# Reading a Nanobody Interface on a PucR Family Regulator

The target is a PucR family transcriptional regulator from Micrococcaceae, possibly only one domain of it. Regulators of this family typically bind DNA through a helix-turn-helix domain.

Target sequence: MPGPGLVAMARRLLAPLMSDGGTGMRETLEAYLRHSGNTRETCRELFIHRNTLTYRLRKIEELLRLDLDDGEVRATCLLALRIVAAGT

The structures and the changes in binding described here are a computational model's predictions; nothing was observed in an experiment.

The site is mostly helical. Target residues L6, M9, L13, V73, T76, L79 and I83 form a largely greasy surface, with G5 at one edge. Two positively charged residues, R12 and R65, flank it, and L64, L66 and the acidic D67 lie close to R65.

The binder is a nanobody, numbered sequentially along its chain rather than by an antibody scheme.

Starting binder sequence: QVQLVESGGALVQPGGSLRLSCAASGFTLSDGIVRWYRQAPGKEREWVAGMIVLFGVTSYEDSVKGRFTISRDDARNTVYLQMNSLKPEDTAVYYCNVDGDTDYWGQGTQVTVSS

Modelled complex:
């Protein structure tokens, strides 16, 4: 069971994506992270064009204010998504 | 009761260095996401750098990578922005922000890079 500080960090990190309720930003981010940042595979899974993925990732980076090209950032985001999902 | 105080802004020459501080009182930074922003006159506030404090995970906007470094001092409940190789385009008011249950902002500190 993750500690309270870890759960708090996960919720704070993802909060901007929780309130953006019509665009599928969390689903896009999760797929991107599961494919280790591979845009082609992410587009295939989500059934979207690369331009749509590029737009969504840019919006996600703007909301998170973190660089998703950084592997440690990606790993932390994936961990946070799992923590939040486990608490639902 | 909850405050963030930015400090360390100054007038420096191009190529110089400056260290900004973001000190928190009334809450602990370790659970937070600390971000540095800057705003030049007549421009929108832009993100500069961020730290997921719990893990020390940092990220930087492209124009400052390799020049700016975030660090933390847990004992002082403070996050720093070390700015090296400063350029005139870095001139701005610098703000720190901490994500929590409610966003917290400081008042800002002026950095001016001019010969």
């Amino acid at each position: 069971m993750p500690g309270p500080g870890l759960v708090a960090m996960a919720r704070r990190l993802l909060a901007p994506l929780m309130s953006d309720g019509g665009t599928g930003m969390r689903e896009t981010l999760e797929a991107y992270l599961r494919h280790s940042g591979n845009t082609r595979e992410t587009c295939r899974e989500l059934f979207i064009h690369r331009n749509t993925l590029t737009y969504r990732l840019r919006k996600i980076e703007e909301l998170l204010r973190l660089d998703l090209d950084d592997g440690e950032v990606r790993a932390t985001c994936l961990l946070a998504l799992r923590i939040v999902a486990a608490g639902t | 009761q909850v405050q963030l105080v930015e400090s360390g802004g100054a007038l420096v020459q191009p190529g110089g260095s400056l260290r900004l501080s973001c000190a928190a009182s009334g809450f602990t930074l370790s659970d937070g996401i600390v971000r540095w922003y800057r705003q030049a006159p007549g421009k929108e506030r832009e993100w500069v750098a961020g730290m997921i404090v719990l893990f020390g995970v940092t990220s930087y906007e492209d124009s400052v990578k390799g020049r700016f470094t975030i660090s933390r001092d847990d004992a002082r409940n403070t996050v720093y922005l070390q700015m090296n190789s400063l350029k005139p385009e870095d001139t701005a008011v610098y703000y720190c922000n901490v994500d929590g249950d409610t966003d917290y902002w400081g008042q800002g500190t002026q950095v001016t890079v001019s010969s």

In the starting model, CDR1 residue D31 forms a salt bridge with target R12, and R35 hydrogen-bonds to the backbone of L64 and R65. From CDR2, I52, L54, F55 and V57 cover the greasy surface. CDR3 comes close to R12 but makes little contact.

Each variant below is built on the incumbent, the best design so far. A variant that improves on the incumbent replaces it; otherwise its swaps are dropped.

## 1. R35H, V57N and D99Y

This variant changes CDR1, CDR2 and CDR3 at once, and computed binding goes down. The incumbent stays. Before the swaps, R35 holds the backbone of target L64 and R65, V57 lies against E72 and V73, and D99 sits near R12. Afterwards the model cannot place the binder with confidence, so there are no new contacts to interpret. Histidine is shorter than arginine and may not reach the same partners, but the three effects cannot be separated.

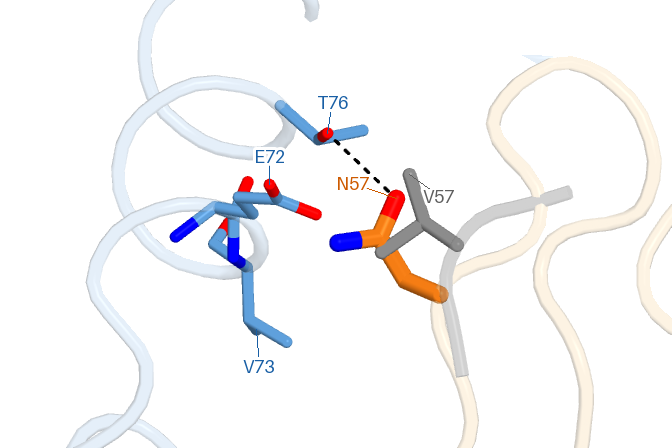
V57N beside target residues E72, V73 and T76, with the old side chain in gray, the new one in orange and the target in blue. Each close-up shows one of several predicted models, with close polar atoms joined by dashes; the text follows the consensus of the predictions, so the two can differ.

## 2. R35P, I52Y and L54I

One CDR1 swap joins two in CDR2. Computed binding goes down, and the incumbent is kept. R35 again loses its role at L64 and R65, I52 had filled a space between M9, L13 and T76, and L54 had touched L6. The model offers no reliable placement for the new side chains. Proline's side chain cannot hydrogen-bond, which probably hurts at position 35, though the blame cannot be assigned to one swap.

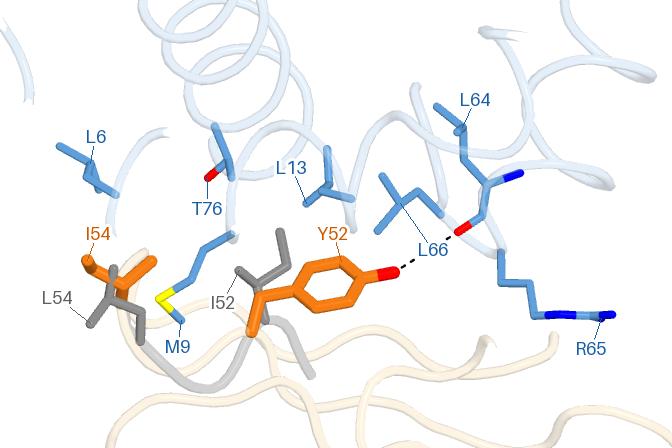
I52Y and L54I near target residues L6, M9, L13, L64, R65, L66 and T76.

## 3. D101G

This single CDR3 swap sends computed binding down, so D101 remains. D101 lies near target R12 with only slight contact, and with glycine the predicted complex is no longer well defined. A likely reason is the loss of a negative charge close to a positive one.

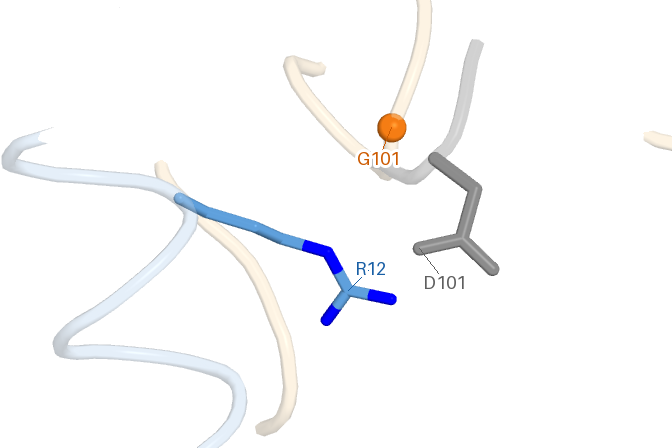
D101G near target residue R12.

## 4. D101E

At the same CDR3 position, glutamate leaves computed binding essentially unchanged, and the incumbent stands. E101 makes no lasting contact with the target, while the binder's Y37 now rests against R65. Aspartate and glutamate share a negative charge, which may be why this swap is tolerated.

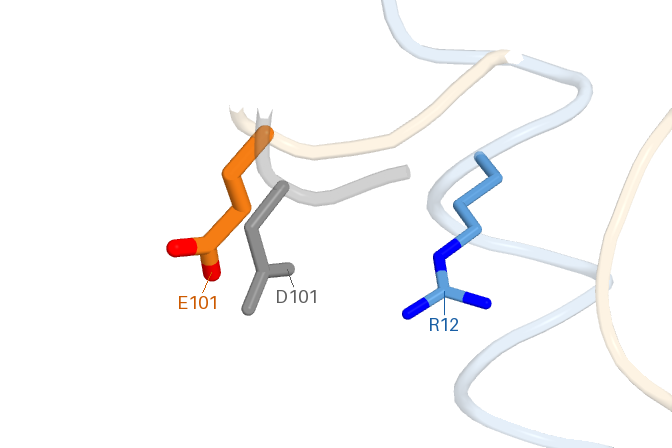
D101E near target residue R12.

## 5. R35E and D99G

Here a CDR1 charge is reversed and a CDR3 side chain is removed. Computed binding goes down, and neither swap is kept. R35 had bonded to the backbone of L64 and R65, and D99 had sat near R12; the variant's own arrangement is uncertain. Charge alone does not explain the result, since a glutamate might be expected to suit R65. Losing arginine's hydrogen bonds may matter more, but the pair leaves this open.

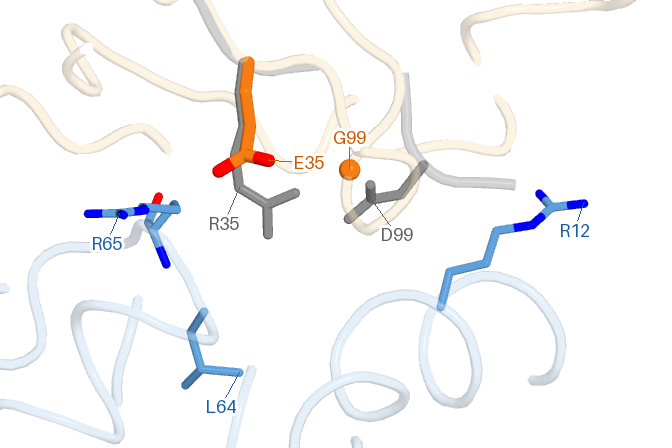
R35E and D99G laid onto the earlier design's pose, near target residues R12, L64 and R65.

## 6. V57I and G100R

A slightly larger greasy residue enters CDR2 and an arginine enters CDR3. Computed binding goes down, and the incumbent holds its place. V57 had covered E72 and V73, while G100 had only approached R12. No trustworthy set of new contacts emerges. Arginine at 100 would bring positive charge towards R12, a plausible source of repulsion, but V57I is not tested separately.

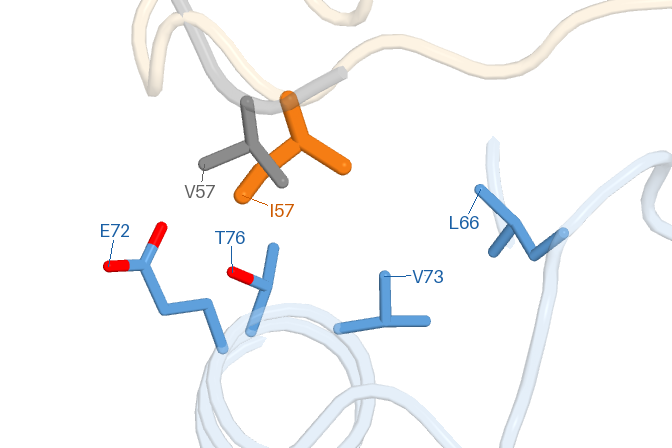
V57I near target residues L66, E72, V73 and T76.

## 7. L54E and V57A

Both swaps fall in CDR2, and computed binding goes down. The incumbent is unchanged. L54 had met L6, and V57 had met E72 and V73; the model is unsure where the replacements sit. Glutamate would put a charge beside greasy L6, and alanine is smaller than valine, so either swap could weaken the fit.

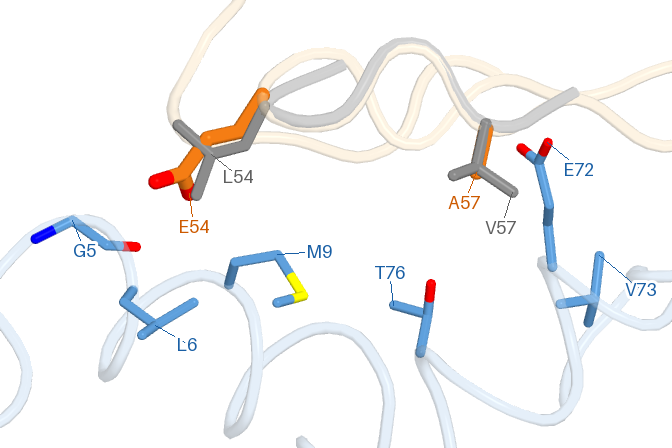
V57A and L54E laid onto the earlier design's pose, near target residues G5, L6, M9, E72, V73 and T76.

## 8. D99N and G100D

With two neighbouring CDR3 swaps, computed binding goes up, and this variant becomes the incumbent. D99 and G100 had both made only marginal contact with R12. Now N99 rests against R12, D100 forms a salt bridge with R65, and the binder's I33 also touches R12. The new pairing of opposite charges at R65 is a likely contributor, although the two swaps are not tested apart.

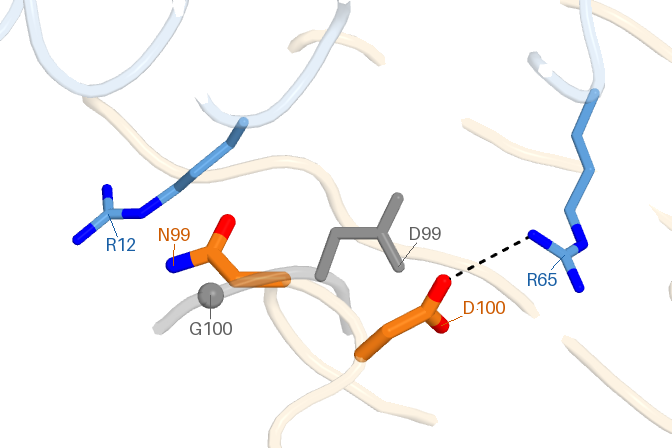
D99N and G100D near target residues R12 and R65.

## 9. L54Y

For this lone CDR2 swap, computed binding holds level, so leucine stays. L54 touches target L6, and Y54 does the same. Preserving that contact may explain why so little changes.

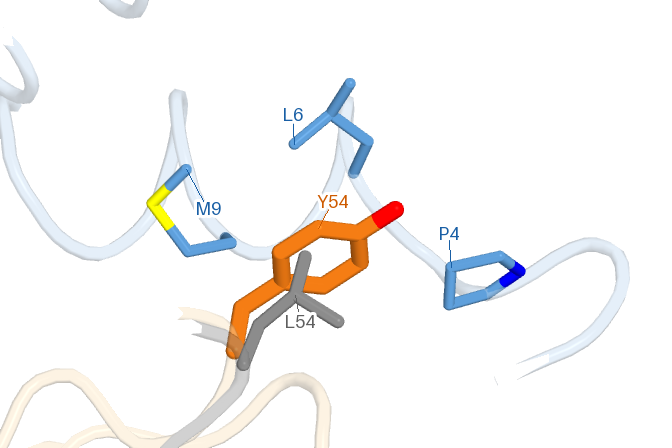
L54Y near target residues P4, L6 and M9.

## 10. I33F

The swap is in CDR1. Computed binding goes up, and F33 is carried forward. I33 had contacted R12 and L13; F33 keeps both and adds M9. There is a cost, as F55 in CDR2 lets go of L6 and M9. The larger aromatic side chain probably covers more of the greasy surface, enough to outweigh that loss in the prediction.

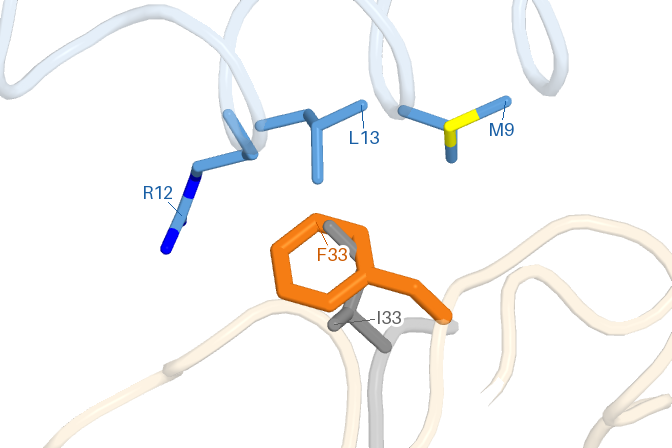
I33F near target residues M9, R12 and L13.

## 11. F33Y and F55L

This variant alters an aromatic residue in CDR1 and another in CDR2. Computed binding goes down sharply, and both phenylalanines stay. F33 had covered M9, R12 and L13, and F55 had covered T76 and L79. The resulting complex cannot be modelled with confidence. Tyrosine adds a polar hydroxyl and leucine lacks an aromatic ring; either could hurt here, and the variant does not say which.

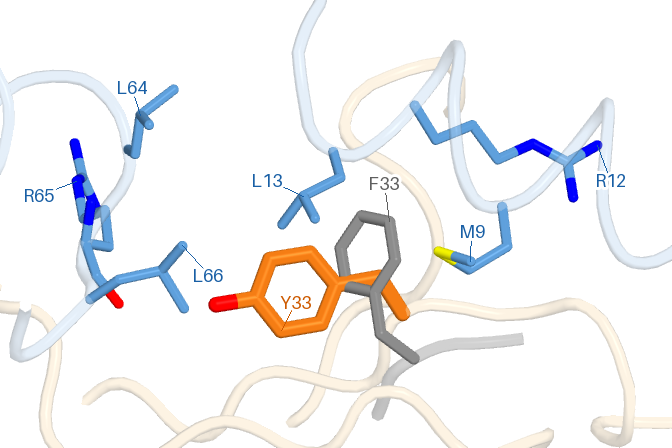
F33Y near target residues M9, R12, L13, L64, R65 and L66.

## 12. D31Y

With this one swap in CDR1, computed binding falls a long way, and D31 is retained. In the incumbent, D31 lies against G5, at the edge of the site near R12. The model gives tyrosine no dependable position. Tyrosine is bulkier and lacks aspartate's negative charge, which probably suits the neighbourhood of R12.

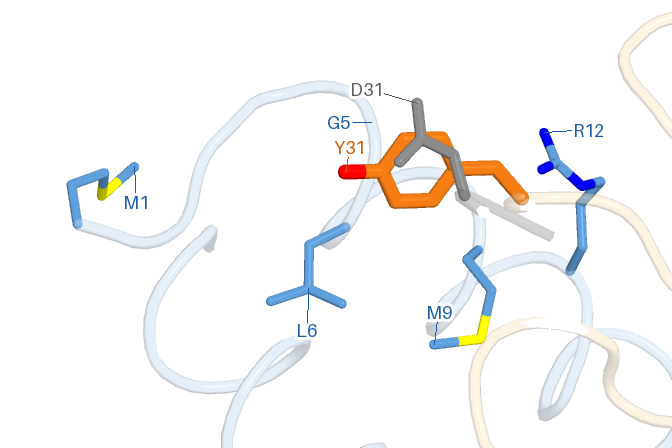
D31Y near target residues M1, G5, L6, M9 and R12.

## 13. D31Y and L54Q

The same CDR1 swap returns with a polar CDR2 partner, and computed binding again drops heavily. The incumbent survives. D31 had touched G5, whereas L54 had no lasting contact in this design. Once more the placement is doubtful. Since D31Y alone produced a large fall, it may account for much of this one; the effect of L54Q remains unknown.

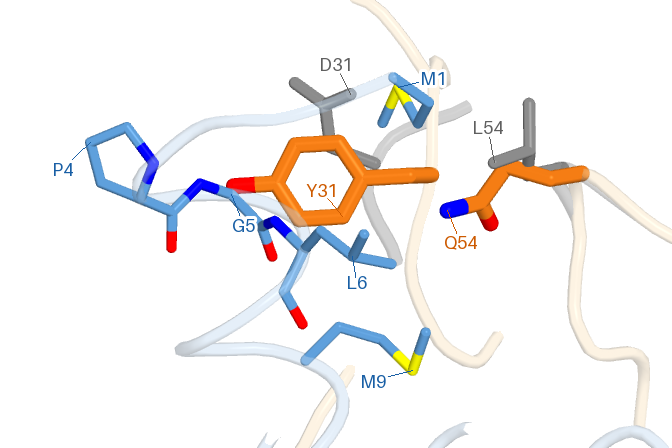
D31Y and L54Q laid onto the earlier design's pose, near target residues M1, P4, G5, L6 and M9.

## 14. L54Y

This CDR2 swap is now made with F33 in place. Computed binding goes up, and Y54 joins the incumbent. L54 had lost its steady contact with the target, and Y54 restores one with L6. Its larger aromatic side chain can plausibly cover a greasy neighbour that leucine no longer reaches.

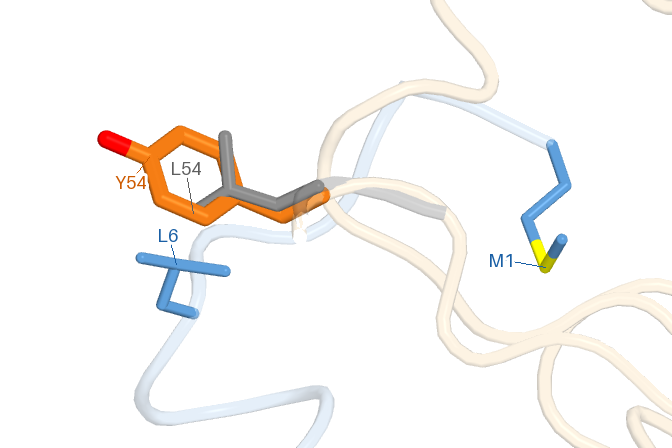
L54Y near target residues M1 and L6.

## 15. D31Y

Tested beside Y54, this CDR1 swap takes computed binding far down, and D31 stays. This time the contacts are visible. Y31 touches G5, L6 and M9, and its backbone hydrogen-bonds to R12. Y54 and F55 also reach M9, and V57 reaches T76. However, the whole pose shifts: R35 loses its hydrogen bond to the L64 backbone and its contact with R65, and I52 leaves M9. Losing those anchors may outweigh the gains.

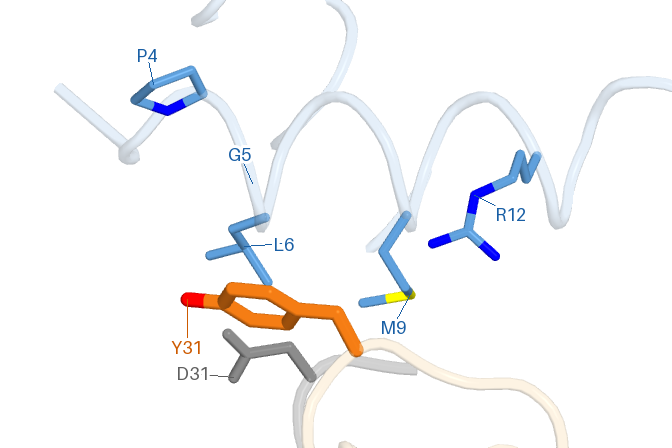
D31Y near target residues P4, G5, L6, M9 and R12.

## 16. D31E, G32A and V57T

Two CDR1 swaps and one in CDR2 are made together. Computed binding goes up, and all three are carried forward. E31 keeps D31's contact with G5 and adds L6, while A32, like G32, only grazes M9. T57 exchanges E72 for T76, to which it also hydrogen-bonds, and stays against V73. Elsewhere, Y37 hydrogen-bonds to R65, F55 reaches I83, and S59 shifts its hydrogen bond from the backbone of D67 to that of R65. Threonine's mix of polar and greasy character seems suited to V73 and T76, but no swap can be credited alone.

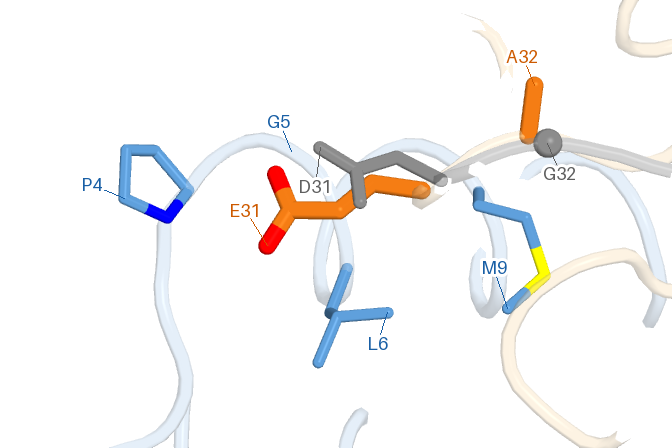
D31E and G32A near target residues P4, G5, L6 and M9.

## 17. I52K, F55S and D100Q

Two greasy CDR2 residues and an acidic CDR3 residue are replaced. Computed binding plunges, and the incumbent remains. I52 had filled the space by M9, L13 and T76; F55 had covered T76, L79 and I83; and D100 had paired with R65 while its backbone bonded to R12. The new complex is poorly defined. Lysine and serine are poor matches for a greasy surface, and glutamine cannot form D100's salt bridge, so the fall has several possible sources.

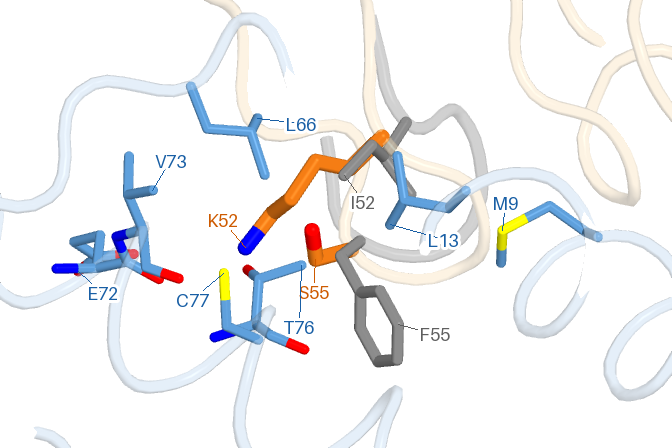
I52K and F55S laid onto the earlier design's pose, near target residues M9, L13, L66, E72, V73, T76 and C77.

## 18. F33W

At this CDR1 position, tryptophan causes a large drop in computed binding, and phenylalanine stays. W33 still touches R12 and L13 but loses M9. Y37 also gives up its hydrogen bond to R65, and F55 no longer reaches I83. Tryptophan is probably too large for this space.

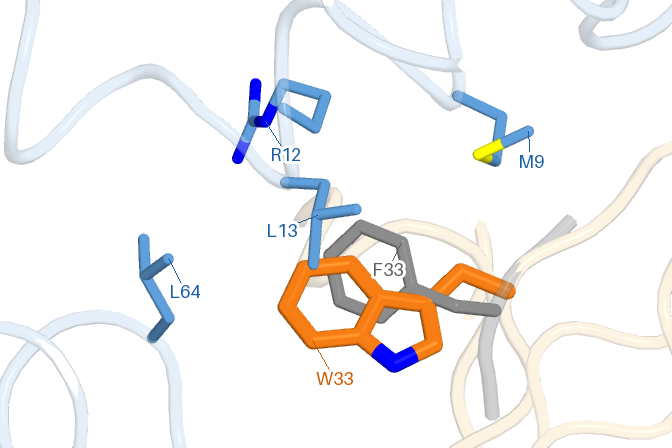
F33W near target residues M9, R12, L13 and L64.

## The final design

The best design overall is the variant from section 16, whose computed binding is far above that of the start. Its predicted interface is only moderately certain.

Final binder sequence: QVQLVESGGALVQPGGSLRLSCAASGFTLSEAFVRWYRQAPGKEREWVAGMIVYFGTTSYEDSVKGRFTISRDDARNTVYLQMNSLKPEDTAVYYCNVNDDTDYWGQGTQVTVSS

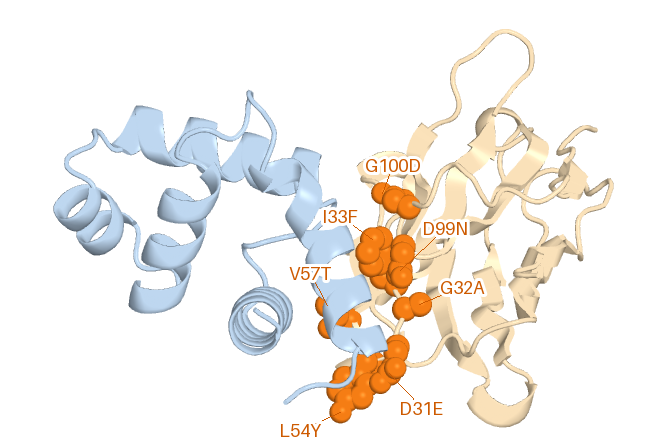
The final complex, with the target in pale blue, the binder in pale orange and the side chains that differ from the start as orange spheres.

## What this target wants from a binder

The predictions favor a greasy centre framed by charge. Binder position 33 has the clearest evidence: phenylalanine improves on isoleucine, and tryptophan is much worse. Keep I52 and F55 greasy too, though their replacements were only tried alongside other swaps. At 54, tyrosine helps once F33 is present, by meeting L6.

Around target R12 and R65, the predictions favor negative charge. At 101, aspartate and glutamate score alike while glycine is worse. At 31, keep an acid: tyrosine fails even when it gains contacts, while glutamate appears in the best design, though it arrived with other swaps. N99 and D100 work as a pair, their separate shares unknown.

R35 is an exception, a positive residue beside R65. It seems to earn its place through its hydrogen bond to the L64 backbone, and every variant replacing it does worse, always in company. Threonine at 57 looks promising next to V73 and T76, with the same caution.

Avoid charged side chains against the greasy centre, extra positive charge near R12 and R65, and oversized residues at 33. Above all, a new contact is not a gain if it shifts the pose and costs an established one.